Side-chain swaps in an antibody Fv directed at a Microbacteriaceae DNA-binding protein

The surface that the antibody covers on this Microbacteriaceae DNA-binding protein centres on a helix bearing aromatic, acidic and basic side chains. It extends to a neighbouring helix and to an arginine-rich stretch of loop and strand. All structures and binding outcomes described here are computed, and none rests on a measured affinity.

Target sequence: MSTQALFTLREIAEQLSIPYEVVRDNVYAGRWPHSKFSERTRRMSAEDVERVRAMTHHEPSDPTRSEAHQRTKRMRELLRAV

Starting Fv: VH: QVQLQESGPGLVKPSETLSLTCTVSGGSINSKYHSWGWIRQPPGKGLEWIGSILAGRFLKYNPSLKSRVTISVDTSKNQFSLKMNSMTAADTAVYYCARYDRFYSDDDDGESSYAWLYWGQGTLVTVSS VL: QSALTQPPSVSGAPGQRVAISCTGSSADSDNYEYVHWYQQLPRTAPKLLIYGGKNRPSGVPDRFSGSQSGTSASLVITGLQPEDEADYFCQSYLLPRSRTVFGTGTKVTVL

The predicted pose of the binder on its target:
Amino acid sequence: MSTQALFTLREIAEQLSIPYEVVRDNVYAGRWPHSKFSERTRRMSAEDVERVRAMTHHEPSDPTRSEAHQRTKRMRELLRAV
Amino acid sequence: QVQLQESGPGLVKPSETLSLTCTVSGGSINSKYHSWGWIRQPPGKGLEWIGSILAGRFLKYNPSLKSRVTISVDTSKNQFSLKMNSMTAADTAVYYCARYDRFYSDDDDGESSYAWLYWGQGTLVTVSS
Amino acid sequence: QSALTQPPSVSGAPGQRVAISCTGSSADSDNYEYVHWYQQLPRTAPKLLIYGGKNRPSGVPDRFSGSQSGTSASLVITGLQPEDEADYFCQSYLLPRSRTVFGTGTKVTVL
Repeated sequence: MSTQALFTLREIAEQLSIPYEVVRDNVYAGRWPHSKFSERTRRMSAEDVERVRAMTHHEPSDPTRSEAHQRTKRMRELLRAV
Repeated sequence: QVQLQESGPGLVKPSETLSLTCTVSGGSINSKYHSWGWIRQPPGKGLEWIGSILAGRFLKYNPSLKSRVTISVDTSKNQFSLKMNSMTAADTAVYYCARYDRFYSDDDDGESSYAWLYWGQGTLVTVSS
Repeated sequence: QSALTQPPSVSGAPGQRVAISCTGSSADSDNYEYVHWYQQLPRTAPKLLIYGGKNRPSGVPDRFSGSQSGTSASLVITGLQPEDEADYFCQSYLLPRSRTVFGTGTKVTVL
């Protein structure tokens, strides 16, 4: 059974290359997943960071919507052939 | 050494828009380590935080003022500005710009603390007909 | 907006000790950052006096001291001097709401 390392919010800010105040505000407002050890002691795991990356990822919205629709349609066709 | 200086009109008519500029020297407005804010003080009264901008792009506003406040940055001049619409007599105050600085605490398990360390000298804005 | 409550005024003779309390409201008491203190001399900008509840910036005399437990903080001035006559504000940050909060202010009078 593996144990995930926990990082300080300062370390997370360095990993993500964003201001520490942004990390702190999102953690304390309850917008970002984390481990709370006390009111003033919050930590994030690598899994928490990956969840934040997924939450904040922005997909271009213009012509790729048509491609996303076509990709879904093709997957349904493939599943029916099985 | 970081220095901040407010500029703008000292008199504004009721219902009009206040526009103030803070000129920063000795540091970059785009620093990811600092927030830059506007704080006001009505004569003889306490301090009220208006809003701040972090790293030249992350905005926060006092909810009681948010509907009529805009903070913006001019990076080429190393300045940030306050625009406040629909001014009334209740908005008469000294307006300060200030920098929000991070401090480390030995009691703070890897987390930082912040305080308003550098202040401009303030500019009185009077709202009068 | 949430406020940090301070006494409106305190006074003391030169050489005496005065204390100023700073207390968060119960509605917003669950997660403030550390408390900071500012001295404001007449017609001047506030000056950071104590940060992180207890720490003095360089140049602040050791007769100024701060303490904090939870959302309650105190500023103590020992050996009160005439030049200490000023307004004093505490300040914190309401972490869940991402907001700077100032105290109501205390006027210190030197008798």

Numbering runs sequentially along each chain. Antibody residues are marked heavy or light, and unmarked residues belong to the target. Each candidate is built from and compared with the parent sequence, meaning the best design up to that point.

The first candidate carries heavy E111D in CDR-H3, where the glutamate rests against L9 and Y28 and hydrogen-bonds to Y28 and the backbone of R42. It is predicted to bind far worse, and is dropped. No reliable binding pose emerges. A shorter acid may fail to reach these partners in this setting.

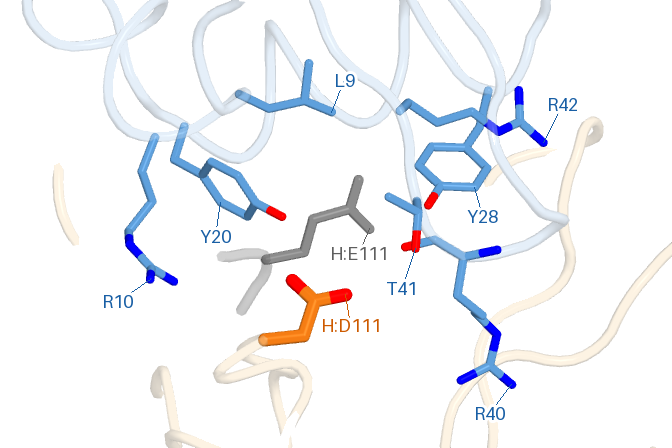
Heavy E111D overlaid on the parent pose near L9, Y28 and R42, with the old side chain gray, the new one orange and target residues blue. Only one of the repeated predictions is pictured each time, with dashes for its possible hydrogen bonds; the discussion ignores those that don't recur across predictions.

The second candidate combines heavy F58Y, light E33D and light L95H. Heavy F58 lies against P19 and V22, light E33 forms a salt bridge with R24, and light L95 touches R24 and Y28. The combination is expected to enhance affinity and becomes the parent sequence. Heavy Y58 preserves the ring's packing, light H95 keeps Y28, and light D33 pairs with both R24 and R40. That added charge pairing may help, although no swap is tested alone.

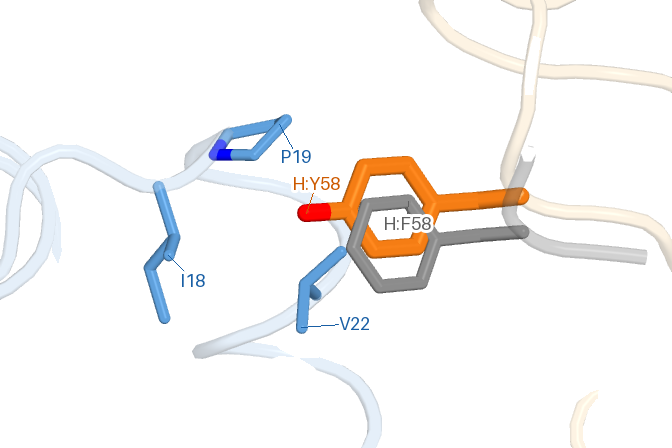
Heavy F58Y beside I18, P19 and V22.

Next come heavy S112D and light Y32W. The serine touches Y20 and bonds through its backbone to Y20 and R24, while the tyrosine's backbone bonds to R40. This candidate is predicted to bind better, and both swaps are carried forward. Heavy D112 retains Y20 and adds a salt bridge to R10, and light W32 keeps the R40 bond. An acid plausibly suits this basic edge, but the credit belongs to the pair.

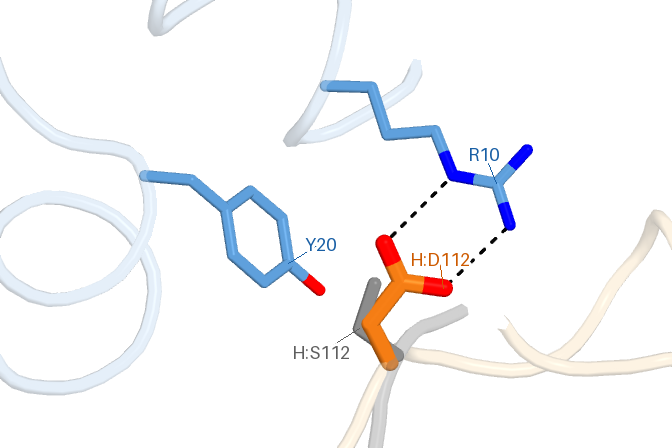
Heavy S112D with R10 and Y20.

Heavy Y58F and heavy D112S then restore two original residues, alongside light Y93K. The outgoing side chains contact P19 and V22, R10 and Y20, and D25, respectively. Together the swaps are predicted to diminish binding sharply, and are discarded. The complex cannot be placed with confidence. Both restored residues appear in earlier bound models, so the lysine, or its combination with them, is suspect.

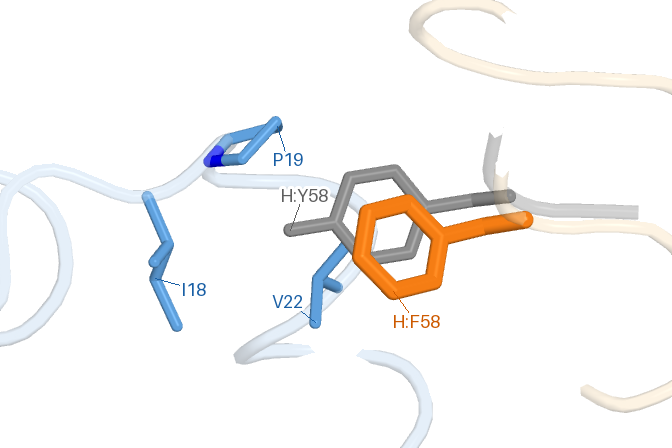
Heavy Y58F near I18, P19 and V22, overlaid on the parent pose.

Light W32S replaces a CDR-L1 tryptophan whose backbone hydrogen-bonds to R40. The candidate is predicted to bind worse, so tryptophan stays. Serine makes no lasting contact with the target. Since tyrosine and tryptophan both support the backbone bond, a bulky ring may hold this loop in position.

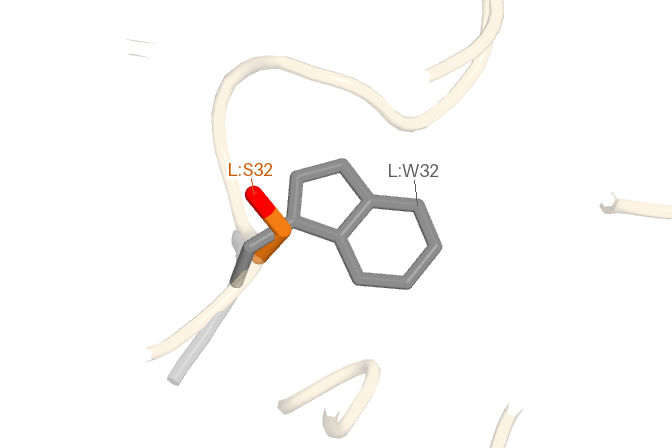
Light W32S, with no target residue near enough to be drawn.

Another candidate joins heavy Y100F, heavy Y114R and light Y93H. Heavy Y100 touches E21, heavy Y114 lies across Y20, E21 and R24 and bonds to the E21 backbone, and light Y93 bonds to D25. A large reduction in affinity is expected, and the parent sequence stands. No dependable pose is found. Removing these tyrosines together probably strips packing and hydrogen bonds from the central helix, though their separate roles are unresolved.

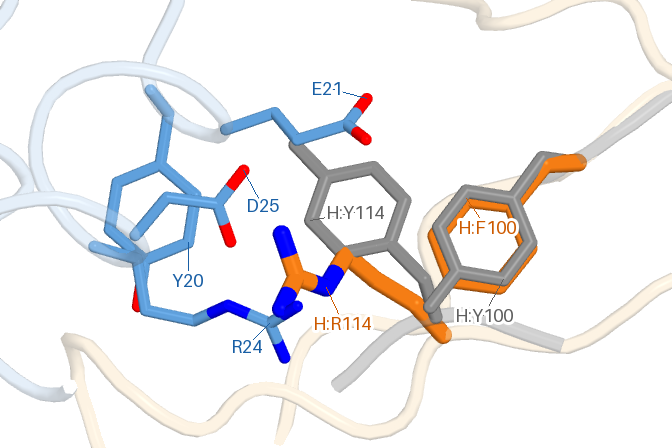
Heavy Y114R and Y100F overlaid on the parent pose, with Y20, E21, R24 and D25.

Heavy D109V is tried with light S29A and light D33E. Heavy D109 pairs with R43 and makes a backbone bond to T41, light S29 bonds to E39, and light D33 engages R24 and R40. The set is predicted to diminish binding and is not kept. Valine bonds through its backbone to T41 and R43 but cannot form a salt bridge, alanine loses E39, and glutamate holds only R24. Any of these polar losses could contribute.

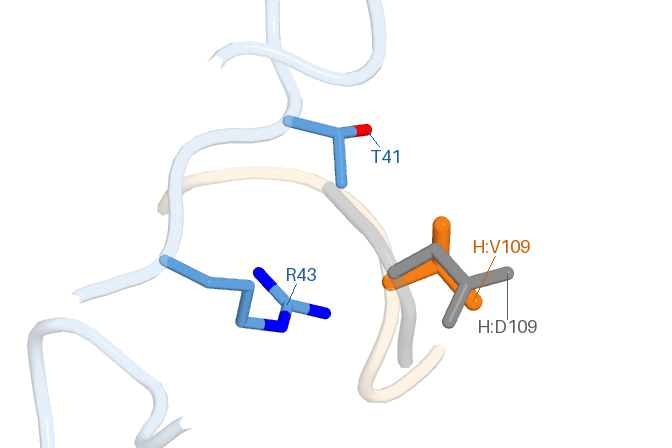
Heavy D109V beside T41 and R43.

Heavy L54R and heavy R102S alter a leucine resting on P19 and E21 and an arginine that touches Y20 close to the like-charged R10. The pair is predicted to bind much worse and is set aside. Without a trustworthy pose the cause is uncertain, but a long, charged arginine may fit poorly where leucine meets the proline.

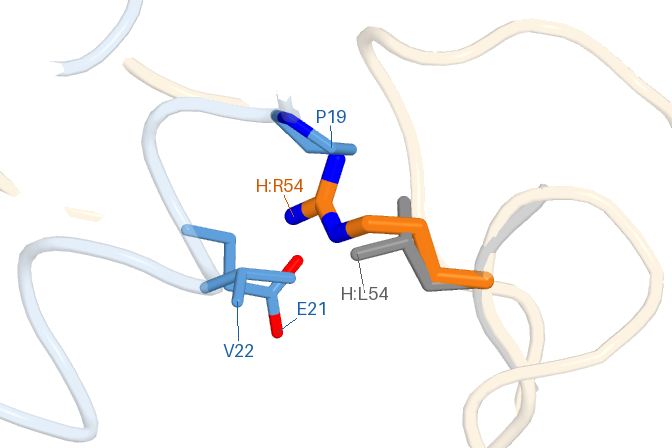
Heavy L54R near P19, E21 and V22, overlaid on the parent pose.

Heavy E111D is now made in the current parent sequence, where the glutamate contacts L9, Y28 and the backbones of R40 and R42. Here it is expected to enhance affinity, and it is adopted. Aspartate keeps those contacts, packs against T41 and takes over the R43 salt bridge from heavy D109. The contrast with the first candidate suggests that the intervening swaps, perhaps the adjacent heavy D112, position the loop to suit a shorter acid.

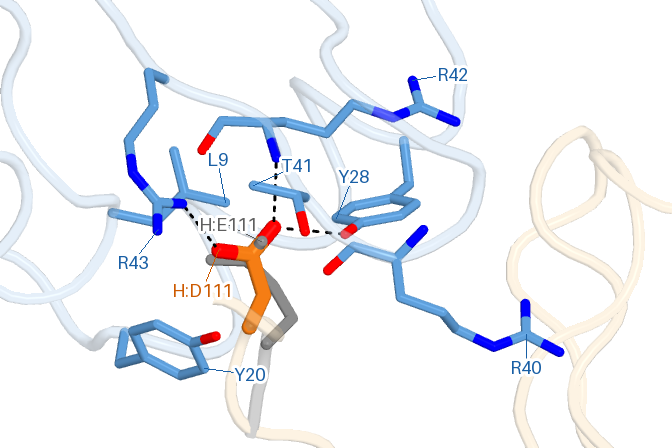
Heavy E111D among L9, Y28, T41, R42 and R43.

The following candidate carries heavy K32S, R57E and Y104P. The lysine touches P19, the arginine has no persistent partner, and the tyrosine lies against R10. Predicted binding is essentially unchanged, and the parent sequence is retained. Serine still touches P19, glutamate reaches L79, and proline only grazes R10. These positions seem tolerant, unless gains and losses cancel.

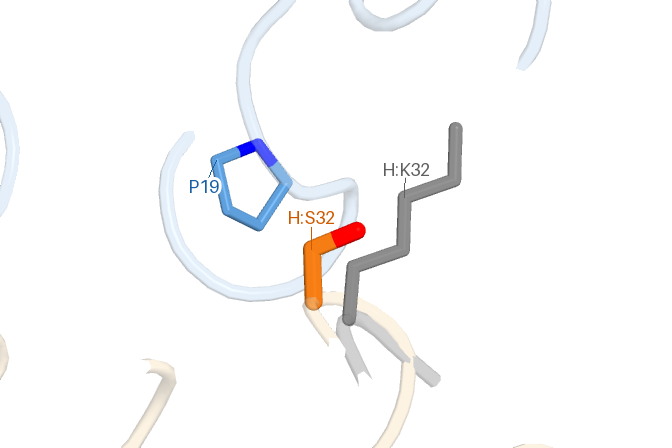
Heavy K32S next to P19.

Light P96S changes a CDR-L3 proline that only brushes A29. It is predicted to bind about as well and is not adopted. Serine has no regular partner, while light H95 gains a bond to R24 and light Y93 loses its bond to D25. The proline's marginal contact apparently matters little.

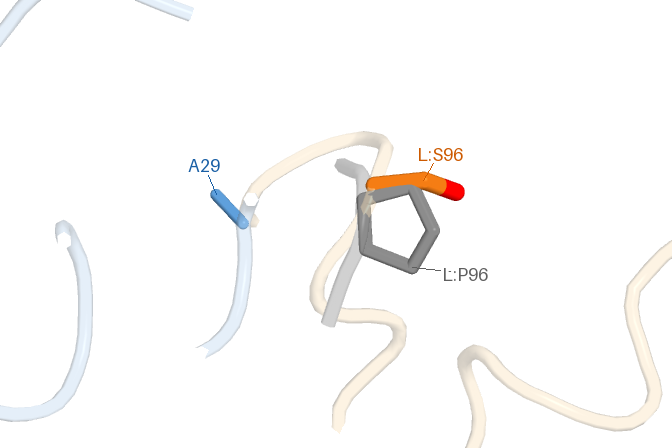
Light P96S near A29.

Heavy S113T adds a methyl group to a serine that hydrogen-bonds to R24. No appreciable change in affinity is expected, so serine remains. Threonine makes only glancing contact with R24, suggesting that this bond is dispensable.

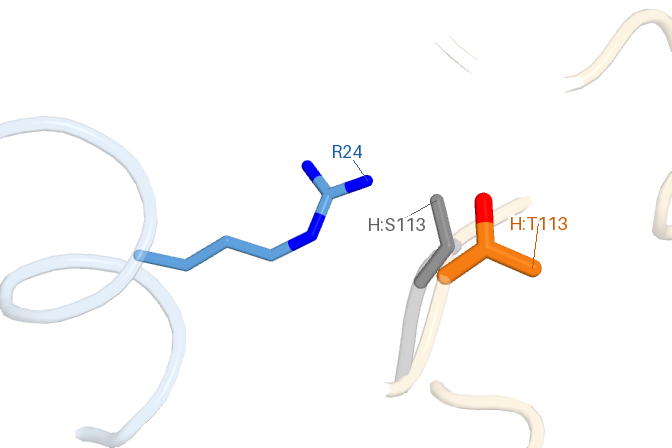
Heavy S113T beside R24.

Heavy Y58N, heavy D109Y and light D33V are introduced together. The outgoing residues supply, in order, packing against P19 and V22, backbone bonds to T41 and R43, and a salt bridge to R24. The candidate is predicted to bind far worse and is rejected. No convincing complex is obtained. Losing both ring packing and a charge pair is a plausible cause, although the new tyrosine's bulk could also interfere.

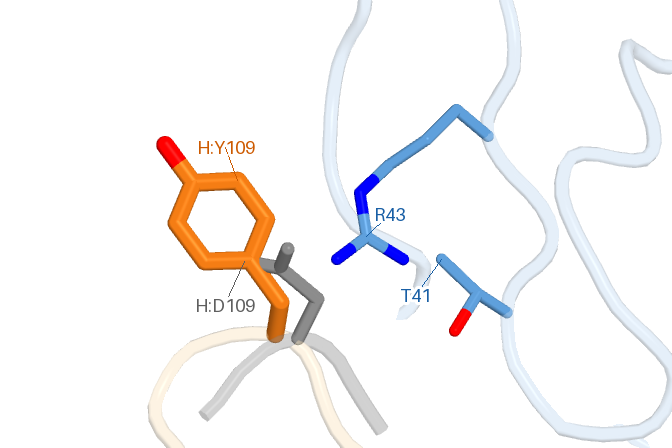
Heavy D109Y overlaid on the parent pose near T41 and R43.

Heavy D111Y replaces the aspartate that contacts L9, Y28 and the stretch from R40 to R43. Predicted binding stays about level, and aspartate is kept. Tyrosine packs against R24, Y28 and R40, while light D30 gains a salt bridge to R42. The new contacts may offset the lost polar bonds, so an acid does not appear obligatory here.

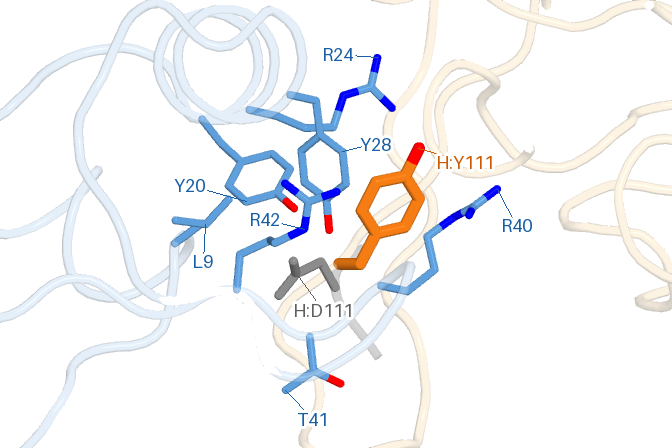
Heavy D111Y with R24, Y28, R40 and nearby target residues.

Light W32S and light Y93K are then paired, replacing the tryptophan bonded to R40 and the tyrosine bonded to D25. The swaps are expected to reduce affinity, and neither is retained. Serine touches E39 instead of R40, and lysine forms salt bridges with E21 and D25. Those bridges do not rescue the candidate, but because light W32S alone is unfavourable in an earlier parent, the lysine's own effect is unclear.

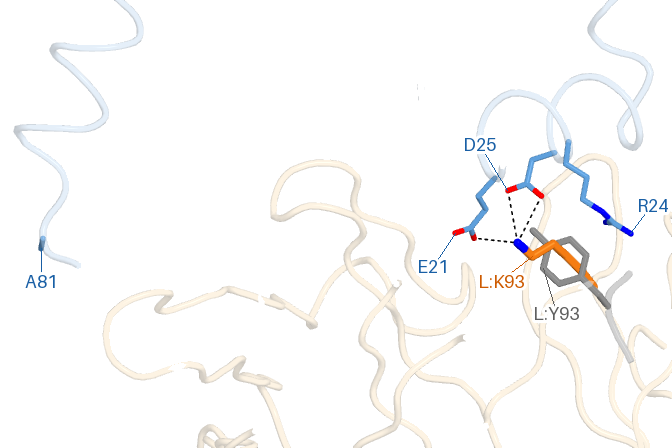
Light Y93K with E21, R24, D25 and A81.

Heavy R102Y accompanies light Y34K and light S98A. The arginine touches Y20 near R10, the tyrosine rests against R40, and the serine skims D25, A29 and R31. This candidate is predicted to bind much like the parent sequence, which stays. Heavy Y102 keeps Y20 and hydrogen-bonds to R10, while light K34 and light A98 make only faint contact. Relief of charge repulsion may be offset by weaker R40 packing and the lost backbone bonds of heavy D109.

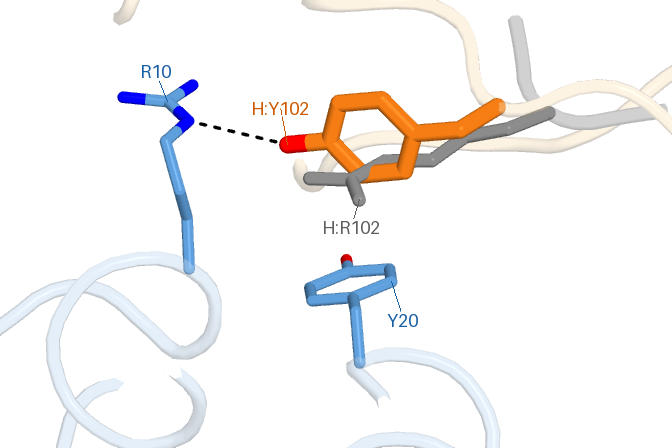
Heavy R102Y beside R10 and Y20.

Heavy K60Y replaces the CDR-H2 lysine that forms salt bridges with E21 and D25. The swap is predicted to diminish binding greatly and is discarded. Tyrosine scarcely reaches V22 or D25, and packing against P19, R10 and R24 is lost elsewhere in the heavy chain. This single change suggests that a positive charge at the acidic pair anchors the interface.

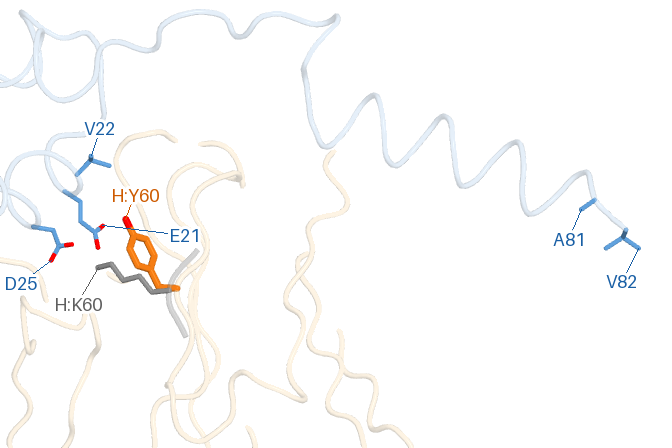
Heavy K60Y near E21, V22 and D25.

Light H95W enlarges the CDR-L3 residue that lies against Y28. Affinity is expected to fall steeply, so histidine is kept. No credible pose results. Both leucine and histidine are accommodated here, which suggests that tryptophan is too large.

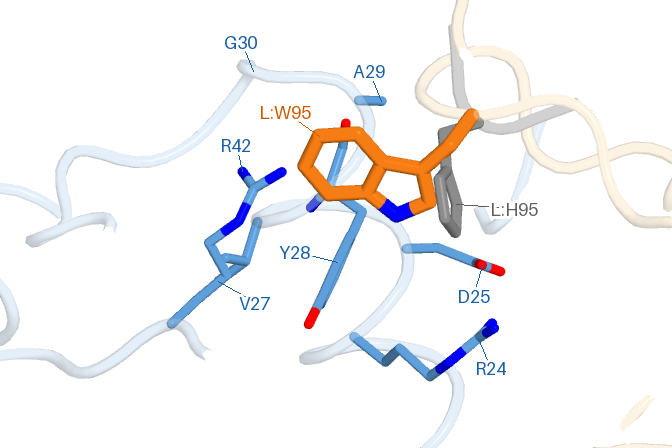
Light H95W overlaid on the parent pose near R24, D25, Y28 and A29.

The best design overall is the ninth candidate, which carries heavy F58Y, E111D and S112D with light Y32W, E33D and L95H. It is predicted to bind far better than the starting Fv, with moderate confidence in the modelled interface.

Final Fv: VH: QVQLQESGPGLVKPSETLSLTCTVSGGSINSKYHSWGWIRQPPGKGLEWIGSILAGRYLKYNPSLKSRVTISVDTSKNQFSLKMNSMTAADTAVYYCARYDRFYSDDDDGDDSYAWLYWGQGTLVTVSS VL: QSALTQPPSVSGAPGQRVAISCTGSSADSDNWDYVHWYQQLPRTAPKLLIYGGKNRPSGVPDRFSGSQSGTSASLVITGLQPEDEADYFCQSYLHPRSRTVFGTGTKVTVL

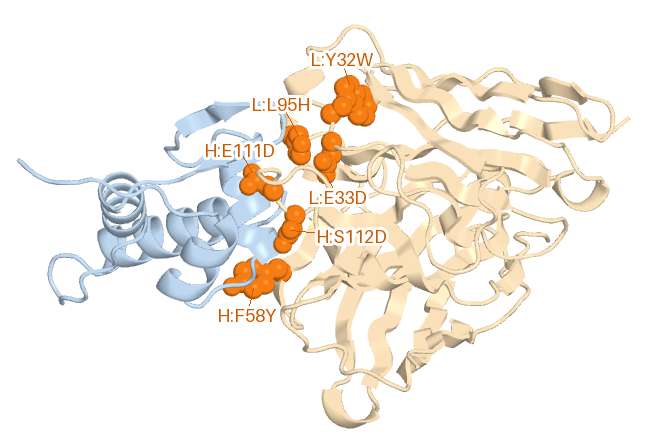
The whole final complex, with the target pale blue, the binder pale orange and side chains that differ from the start as orange spheres.

Taken together, the predictions favour a binder that complements the target's charges and covers its central helix. The clearest preferences, each supported by a single swap, are lysine at heavy 60 facing E21 and D25, a large aromatic at light 32 near R40, and a modestly sized residue at light 95 against Y28. Aspartate at heavy 111 is favoured near R43, but only in a suitable background, and tyrosine does about as well there.

Evidence from grouped swaps is less direct. It favours aspartates at heavy 112 and light 33 for R10 and R24, leucine at heavy 54 and an aromatic at heavy 58 over P19, and tyrosines at heavy 100, heavy 114 and light 93 along the helix. Heavy 113 and light 96 tolerate the small changes tried. The predictions argue against removing the charge at heavy 60, shrinking light 32, crowding light 95 or replacing the helix-facing tyrosines together.